# Shaping a nanobody against a Tannerella DUF4252 protein

A lone methionine sits among valines and isoleucines at this site on the target, a DUF4252 domain-containing protein from Tannerella. Its strands offer a hydrophobic surface, and nearby loops carry aspartates.

Target sequence: MKTKYLLFILCIVYSGWASAQRHSLFDKYADQDDVTVINISKAMFKMMGGSFKKSSNAKIDKVDITGIVDKIDNLTILTSDKSGLKEKMYADFSAMIAKDRNYEELMRIKDGKSRVTFNIKKRGALINELIMLVNDENDFVIIQIAGSFTLKDVQNITSHVQ

Starting nanobody: QVQLVESGGGLVQPGGSLRLSCVASGFTKISRFFAGYGWFRQAPGKEREGLSRIVSLLVEFTSYSDSVKGRFTISRDNAKNTVYLQMNSLKPEDTAVYYCARLSLASIVDNRPLYWGQGTQVTVSS

The predicted pose of the binder on its target:
Amino acid sequence: MKTKYLLFILCIVYSGWASAQRHSLFDKYADQDDVTVINISKAMFKMMGGSFKKSSNAKIDKVDITGIVDKIDNLTILTSDKSGLKEKMYADFSAMIAKDRNYEELMRIKDGKSRVTFNIKKRGALINELIMLVNDENDFVIIQIAGSFTLKDVQNITSHVQ
Amino acid sequence: QVQLVESGGGLVQPGGSLRLSCVASGFTKISRFFAGYGWFRQAPGKEREGLSRIVSLLVEFTSYSDSVKGRFTISRDNAKNTVYLQMNSLKPEDTAVYYCARLSLASIVDNRPLYWGQGTQVTVSS
């Protein structure tokens, strides 16, 4: 009897622990007034995917994400142009990536003072996170894509940036 | 030497269509993939108003003002470094100088312009 309740309690605590698996650094900066936040949920991606396919009158050249839309769980964009804040964000996110051995830098683009790095995080055979750090002269942009991707999916994304 | 050059304006009858083009040059190669552009207009004696924007951050986001939604379509051709505004069902009230602008990526929501084009005249008249 007590063993069943202990397992039930552990499952509840573990489930709560797993559901709280968000990057605290994103939450820290998402709450600040001088940070612009865009969060696109899986439900929104399903609606956008349907709209994109039905919109035959708009010819838009864009990154081809149609192959991975169903694999995206969440997209988050943080951006700021406030001096002091954007530099701290860049330093904090860079340190977070460097500190975690599960992140791997796939690509770095440098163009003058502007830099983009593409970083992935694996879980088993799949990539469950892509983080792009865009450090431009006027802006700092962080793009996080959470989901379950193959290496081929990520190669398709990165080939459009080159 | 950042430049935005609009073209495709002119005289058109009510109910007609025009396609404006905005060619962007002098930007870094990163700006091909991480960029925001907008279309604005200014009628005589009025304030410049935002009409539409397109923001590329891996995925494209577009938005329209209520005054042009359903009639105007913004699009972008990355290979030509060109942004378009397709204007359909034109009305005399659409008569204005139309401007292309490069937008701040930090201001994705509020359309803050960084660079302006010189403008192209659109006149809708019988």
């Amino acid at each position: 009897m007590k063993t069943k309740y202990l397992l039930f309690i552990l499952c509840i605590v573990y489930s709560g622990w797993a559901s709280a698996q968000r990057h605290s650094l994103f939450d820290k900066y998402a709450d600040q007034d001088d940070v612009t936040v865009i969060n696109i949920s899986k439900a929104m991606f399903k609606m956008m995917g349907g709209s994109f396919k039905k919109s035959s009158n708009a010819k838009i050249d864009k990154v081809d994400i149609t192959g991975i839309v169903d694999k995206i769980d969440n997209l988050t964009i943080l951006t700021s142009d406030k001096s002091g804040l954007k530099e701290k964000m860049y330093a904090d996110f860079s340190a977070m990536i460097a500190k975690d051995r599960n992140y791997e830098e796939l690509m770095r683009i440098k163009d003058g003072k502007s830099r983009v790095t593409f970083n992935i995080k694996k879980r088993g055979a799949l990539i469950n996170e892509l983080i792009m750090l865009v450090n431009d002269e006027n802006d700092f942009v962080i793009i996080q894509i959470a989901g379950s991707f193959t290496l081929k999916d990520v190669q398709n994304i990165t080939s459009h940036v080159q | 030497q950042v430049q935005l050059v609009e073209s495709g304006g002119g005289l058109v009858q009510p109910g007609g269509s025009l396609r404006l083009s905005c060619v962007a040059s002098g930007f870094t190669k990163i700006s091909r993939f991480f960029a925001g552009y907008g279309w604005f207009r200014q009628a005589p004696g009025k304030e410049r108003e935002g009409l539409s924007r397109i923001v590329s951050l891996l995925v494209e986001f577009t938005s329209y003002s209520d005054s042009v939604k359903g009639r105007f379509t913004i699009s972008r051709d990355n290979a030509k470094n060109t942004v378009y505004l397709q204007m359909n069902s034109l009305k005399p009230e659409d008569t204005a100088v139309y401007y292309c602008a490069r937008l701040s990526l930090a201001s994705i929501v509020d359309n803050r312009p960084l660079y302006w084009g010189q403008g192209t005249q659109v006149t809708v008249s019988s």

All structures and binding changes here are computational predictions, not observations. Residues are numbered sequentially along each chain, not by an antibody scheme. Each design is built from and compared with the reference, the best design so far.

## 1. T28→K

Does T28→K in CDR1 reduce the nanobody's affinity?

Result: No, predicted affinity is about the same, and the reference stays. T28 rests against target D111. The lysine variant cannot be placed reliably, so contacts cannot explain the tie.

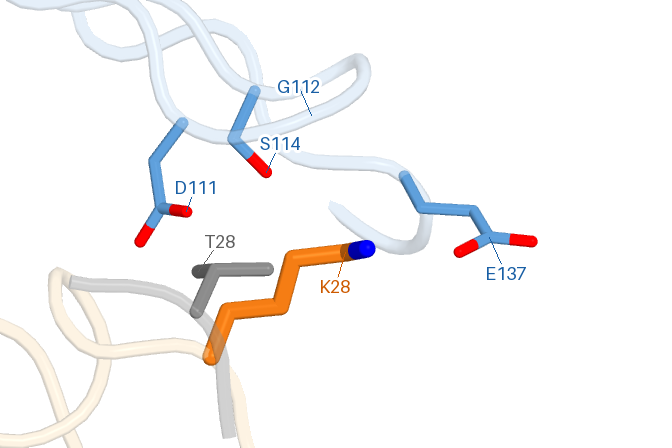
T28→K near target D111 and S114, with the old side chain gray, the new one orange and target residues blue. Here and below, any dashes link polar atoms that lie close in one sampled model; the text counts only contacts that most of the models share.

## 2. L105→E

How does L105→E in CDR3 alter recognition?

Result: Predicted recognition worsens, so leucine stays. L105 touches target V141 and D139, and its backbone hydrogen-bonds to D139. The variant's pose is uncertain, but glutamate plausibly suits neither a hydrophobic neighbour nor an acidic one.

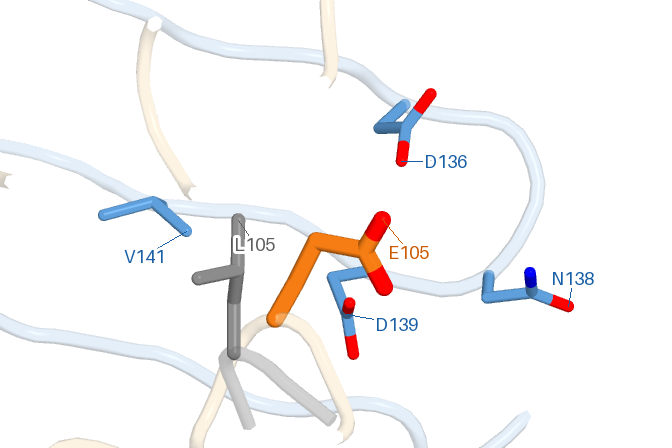
L105→E laid onto the reference pose, near target D139 and V141.

## 3. F33→W, F34→R, R112→K

Are these mutations a help, a hindrance or neither?

Result: A predicted hindrance, and none is kept. In the reference, F33 meets target H160 and V161, F34 meets target V134 and I143, and R112 salt-bridges target D81. No dependable pose emerges. Burying a charge at 34 may hurt, but that mutation is not isolated.

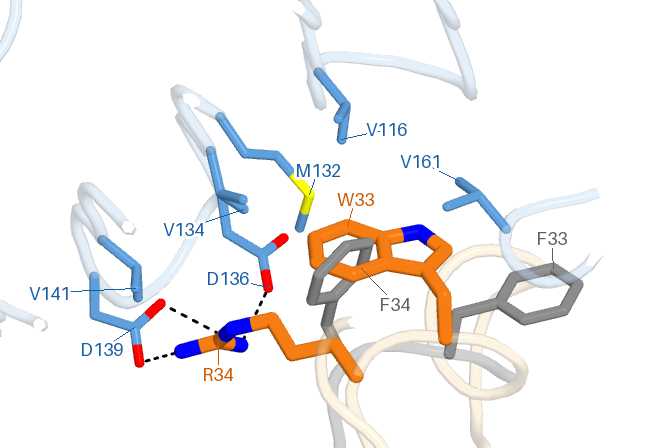
F33→W and F34→R near target M132, V134 and V161.

## 4. R32→N, F34→I, S56→N, A106→S

Do these mutations across the CDRs reduce affinity?

Result: No, predicted affinity rises, making this the reference. In a shifted pose, S106 adds hydrogen bonds to target D81 and D139, and I34 trades target I143 for V141. N32 grazes target H160 and V161, while N56 finds no lasting partner. No single mutation can claim the gain.

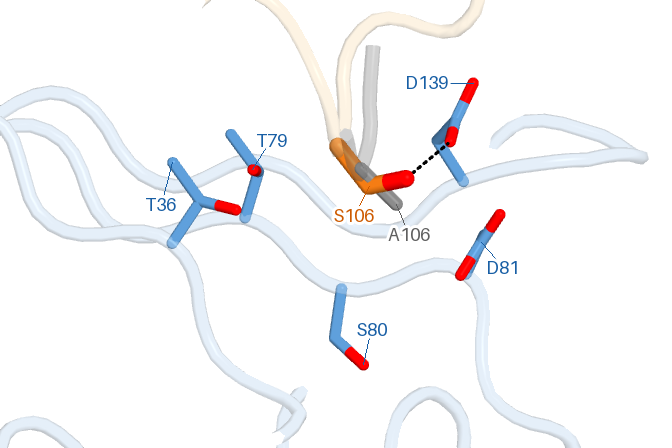
A106→S among target T36, D81 and D139.

## 5. I34→N, V109→Q

How does this CDR1 and CDR3 pair alter recognition?

Result: Modelled recognition worsens, and the reference stands. The pose moves, N34 keeps target V134 but loses V141, and Q109 gives up valine's faint contacts. A polar amide at 34 probably suits its hydrophobic surroundings poorly.

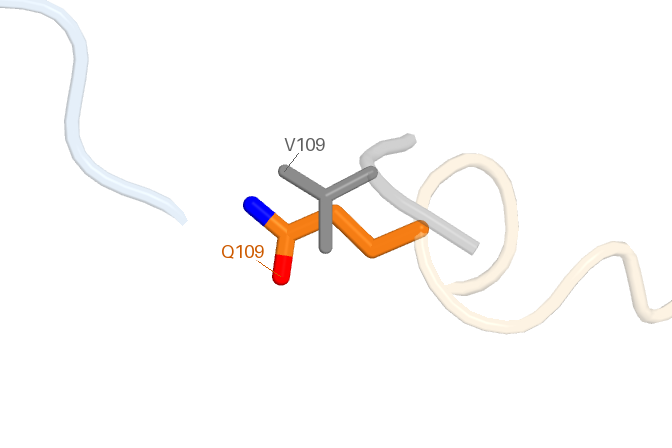
V109→Q, with the old binder laid onto the new pose and no target residue close enough to draw.

## 6. S107→R, V109→Y

What is the verdict on this CDR3 pair: help, hindrance or neither?

Result: A large predicted help, and both carry forward. The old residues only brush target T36. In the altered pose, Y109 presses against it, and R107 takes over R112's salt bridge to target D81. T28 also gains a hydrogen bond to target S114. Tyrosine's broad ring may contribute, though the effects are entangled.

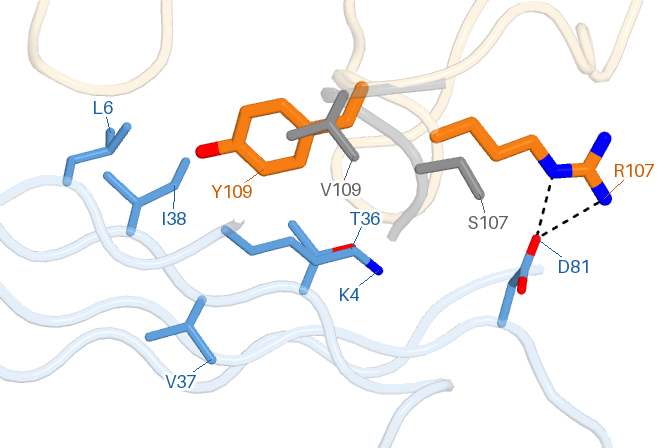
S107→R and V109→Y near target T36 and D81, with the old binder laid onto the new pose.

## 7. K29→F, V59→I

Does this CDR1 and CDR2 pair reduce affinity?

Result: Yes, predicted affinity falls sharply, and both are dropped. Binder position 29 leaves target V161 and Q162 for I109 and D111, while position 59 leaves target I40, F45 and I60 for I65 and L75. The bulkier side chains may force this shift, which also breaks T28's bond to target S114.

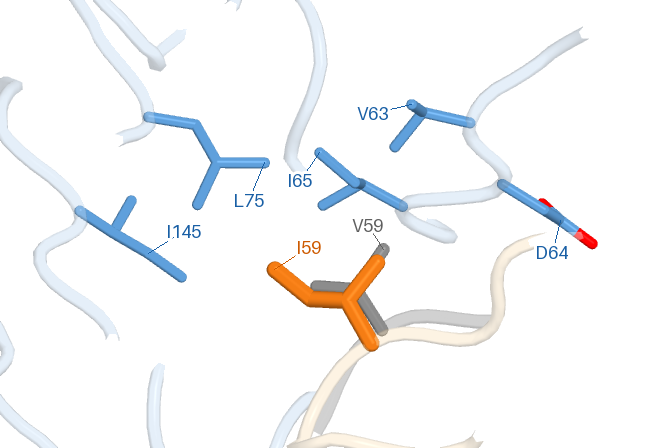
V59→I near target I65 and L75, with the old binder laid onto the new pose.

## 8. S104→D, L105→Q, L114→I

How do these CDR3 mutations alter recognition?

Result: Predicted recognition worsens greatly, so the reference holds. There, S104 hydrogen-bonds to target D139, L105 lies against target T79 and V141, and L114 meets target N138. The variant's placement is unreliable, but repulsion between D104 and target D139 could contribute.

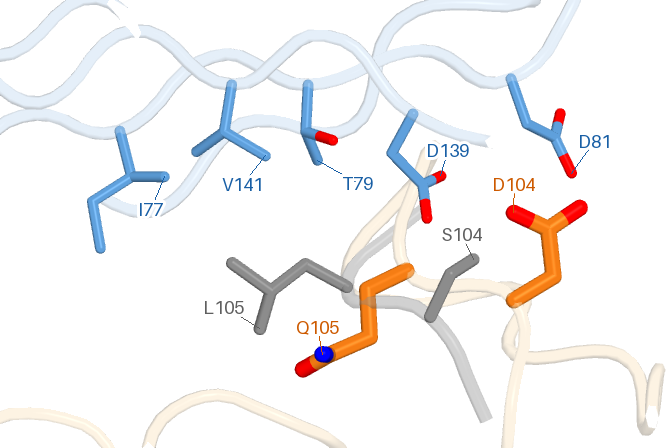
S104→D and L105→Q laid onto the reference pose, near target D81, D139 and V141.

## 9. S106→A

Does S106→A in CDR3 help, hinder or do neither?

Result: Neither, by prediction, and serine stays. Alanine loses the hydroxyl's hydrogen bonds but keeps the backbone bond to target T36 and still nestles against target S80 and D81. Fit may matter more here than polarity.

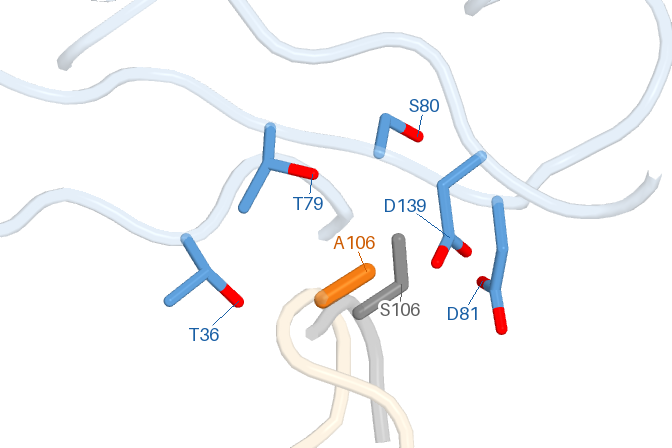
S106→A beside target T36, S80 and D81.

## 10. S31→G

Does S31→G in CDR1 reduce affinity?

Result: Yes, computed affinity drops, so serine remains. Glycine loses the hydrogen bond to target D136, and the pose shifts, separating T28 from its bond with target S114. Both the missing hydroxyl and a looser backbone could be responsible.

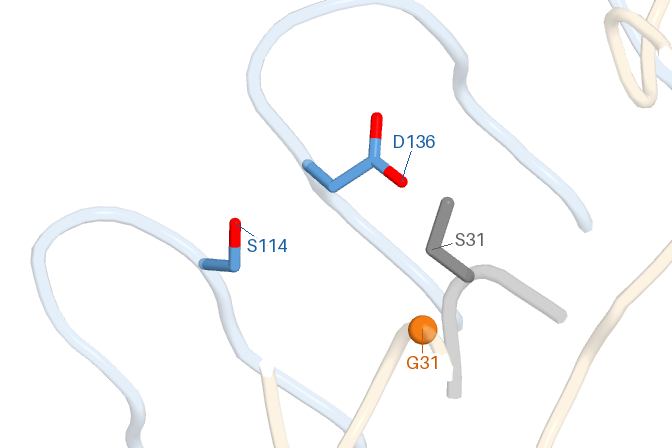
S31→G near target S114 and D136.

## 11. L105→I, S106→W, Y115→H

How does this CDR3 trio alter recognition?

Result: Modelled recognition is far worse, and all are discarded. In the reference, L105 contacts target T79 and V141, S106 tucks against target S80 and D81, and Y115 skims target E137. Tryptophan may be too large at 106, though no trustworthy pose confirms this.

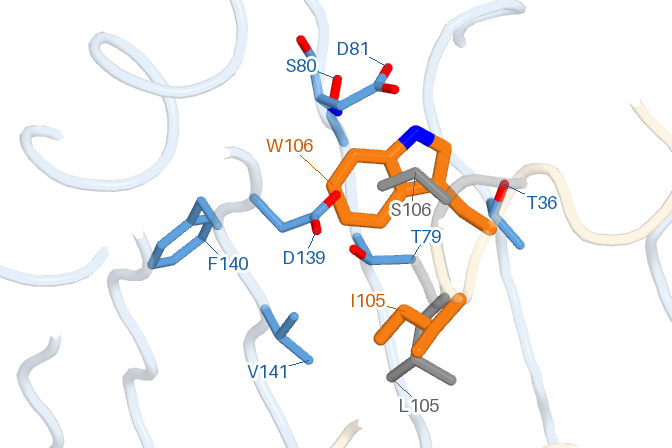
L105→I and S106→W laid onto the reference pose, near target T79, D81 and V141.

## 12. I34→F

Is I34→F in CDR1 a help, a hindrance or neither?

Result: A predicted help, giving a new reference. Isoleucine touches target V134, D136 and V141, whereas phenylalanine reaches target M132, V134, I143 and V161. The ring appears to fill this hydrophobic patch better, so design 4 may have improved despite losing it.

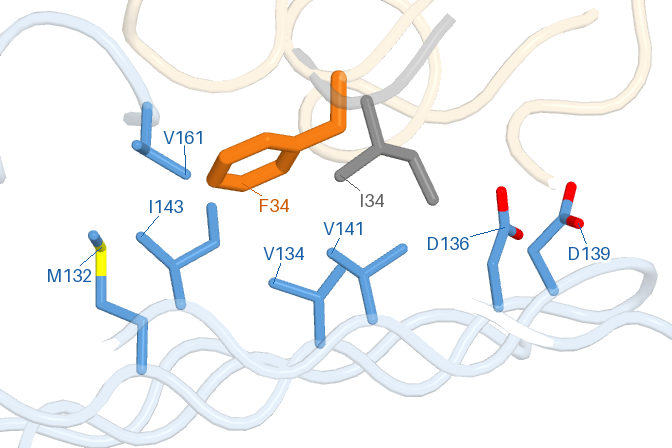
I34→F among target M132, V134, I143 and V161.

## 13. F34→M

Does F34→M reduce affinity?

Result: Yes, predicted affinity declines, and phenylalanine stays. Methionine retains target V134 and I143 but misses M132 and V161. Hydrophobicity alone seems insufficient, as a flexible chain lacks the ring's broad, rigid face.

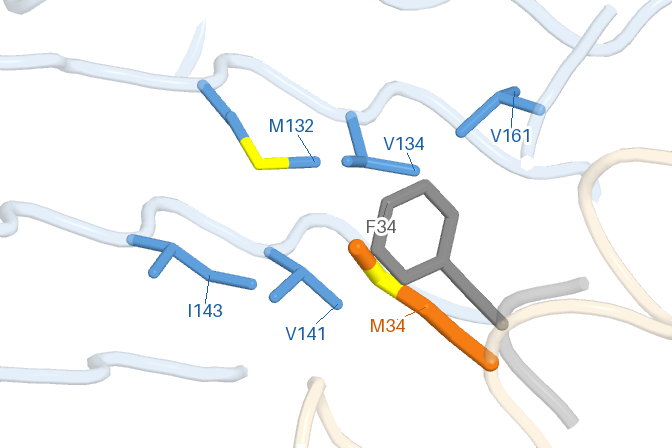
F34→M near target M132, V134 and I143.

## 14. T28→Q

How does T28→Q in CDR1 alter recognition?

Result: Predicted recognition worsens markedly, so threonine remains. Glutamine still touches target D111 but loses the hydrogen bond to target S114, and S31 loses its bond to target D136. The starting design lacks that S114 bond, which may explain why lysine is tolerated in design 1.

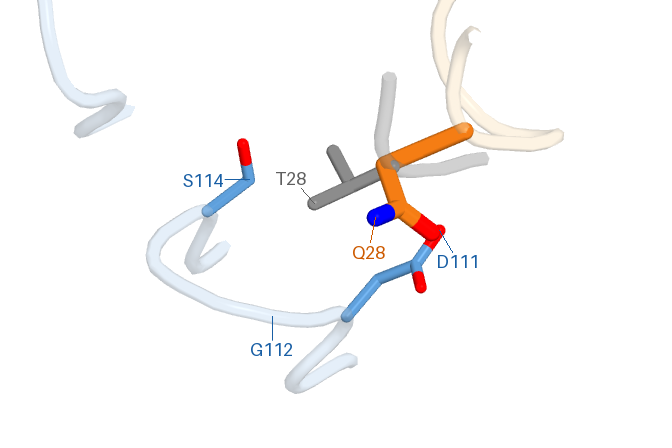
T28→Q beside target D111, G112 and S114.

## 15. N56→H

What is the verdict on N56→H in CDR2: help, hindrance or neither?

Result: Neither, in the prediction, and the reference is unchanged. Asparagine hardly reaches target D64, while histidine leans on it and forms a hydrogen bond. That bond may merely replace interactions with water.

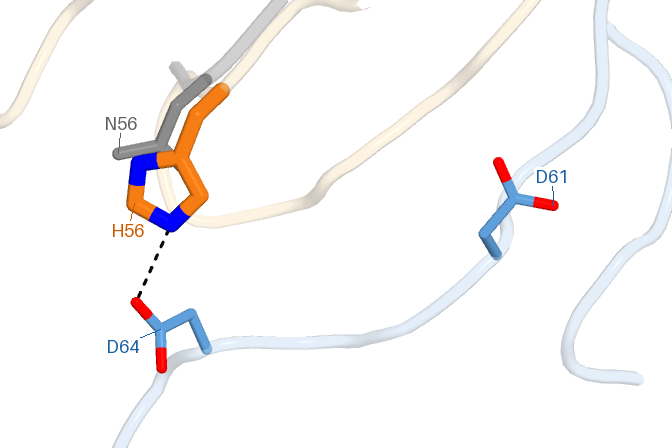
N56→H near target D61 and D64.

## 16. R107→G

Does R107→G in CDR3 reduce affinity?

Result: No, expected affinity is about level, and the reference keeps arginine. Glycine gives up the salt bridge to target D81, but binder R112 steps in. R107 therefore looks replaceable, hinting that Y109 matters more in design 6.

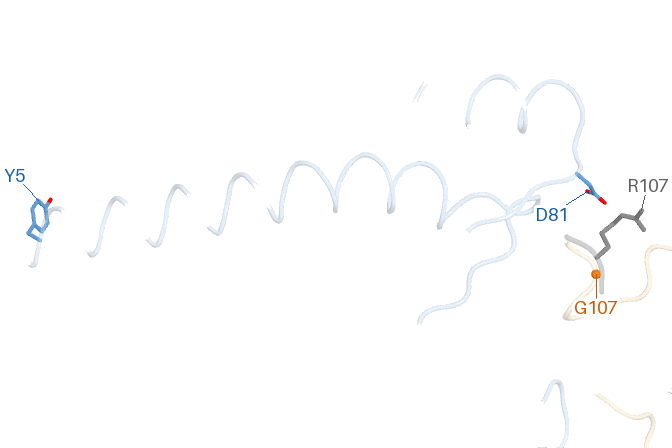
R107→G near target Y5 and D81.

## 17. N56→S, L58→I, R107→S

How do these CDR2 and CDR3 mutations alter recognition?

Result: Predicted recognition improves, and all are kept. I58 retains target M132 and I143 and exchanges target I157 for I145, while neither serine holds a stable contact. Isoleucine's branching may suit the strands, but it is not tested alone.

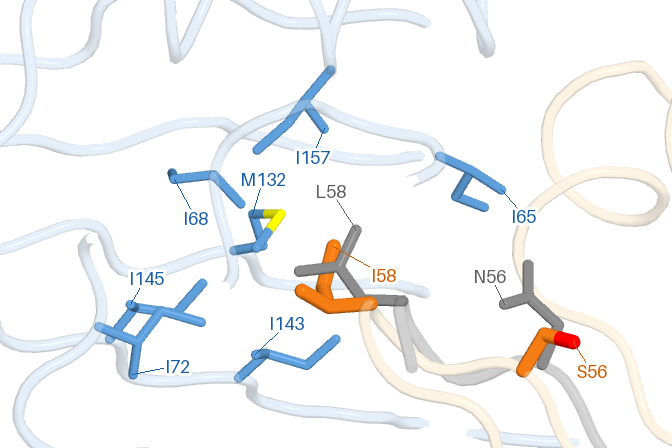
L58→I and N56→S, with target M132, I143, I145 and I157.

## The best design

Design 17 is the overall best, with far better predicted binding than the start and a confidently modelled interface. Its net mutations are R32→N, L58→I, A106→S and V109→Y.

Final sequence: QVQLVESGGGLVQPGGSLRLSCVASGFTKISNFFAGYGWFRQAPGKEREGLSRIVSLIVEFTSYSDSVKGRFTISRDNAKNTVYLQMNSLKPEDTAVYYCARLSLSSIYDNRPLYWGQGTQVTVSS

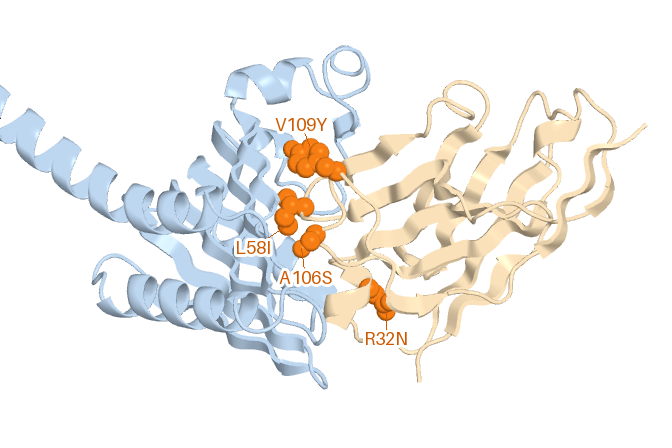
The final complex, with the target pale blue, the binder pale orange and side chains that differ from the start as orange spheres.

## What this target wants

The predictions favor a hydrophobic centre, with binder I30, F33, F34, L57, I58, F61 and L105 covering the target's strands and adjoining helices. The clearest preference is at 34, where phenylalanine beats isoleucine and methionine.

Around that centre, they favor small hydrogen-bonding side chains at binder positions 28 and 31, and probably 104. Position 106 accepts serine or alanine, tyrosine looks useful at 109, and an arginine at either 107 or 112 can pair with target D81.

They argue against glutamate at 105, glutamine at 28 and glycine at 31. Less certainly, since these mutations come in groups, they also disfavor polar residues at 34, an acid at 104 and bulk at 106.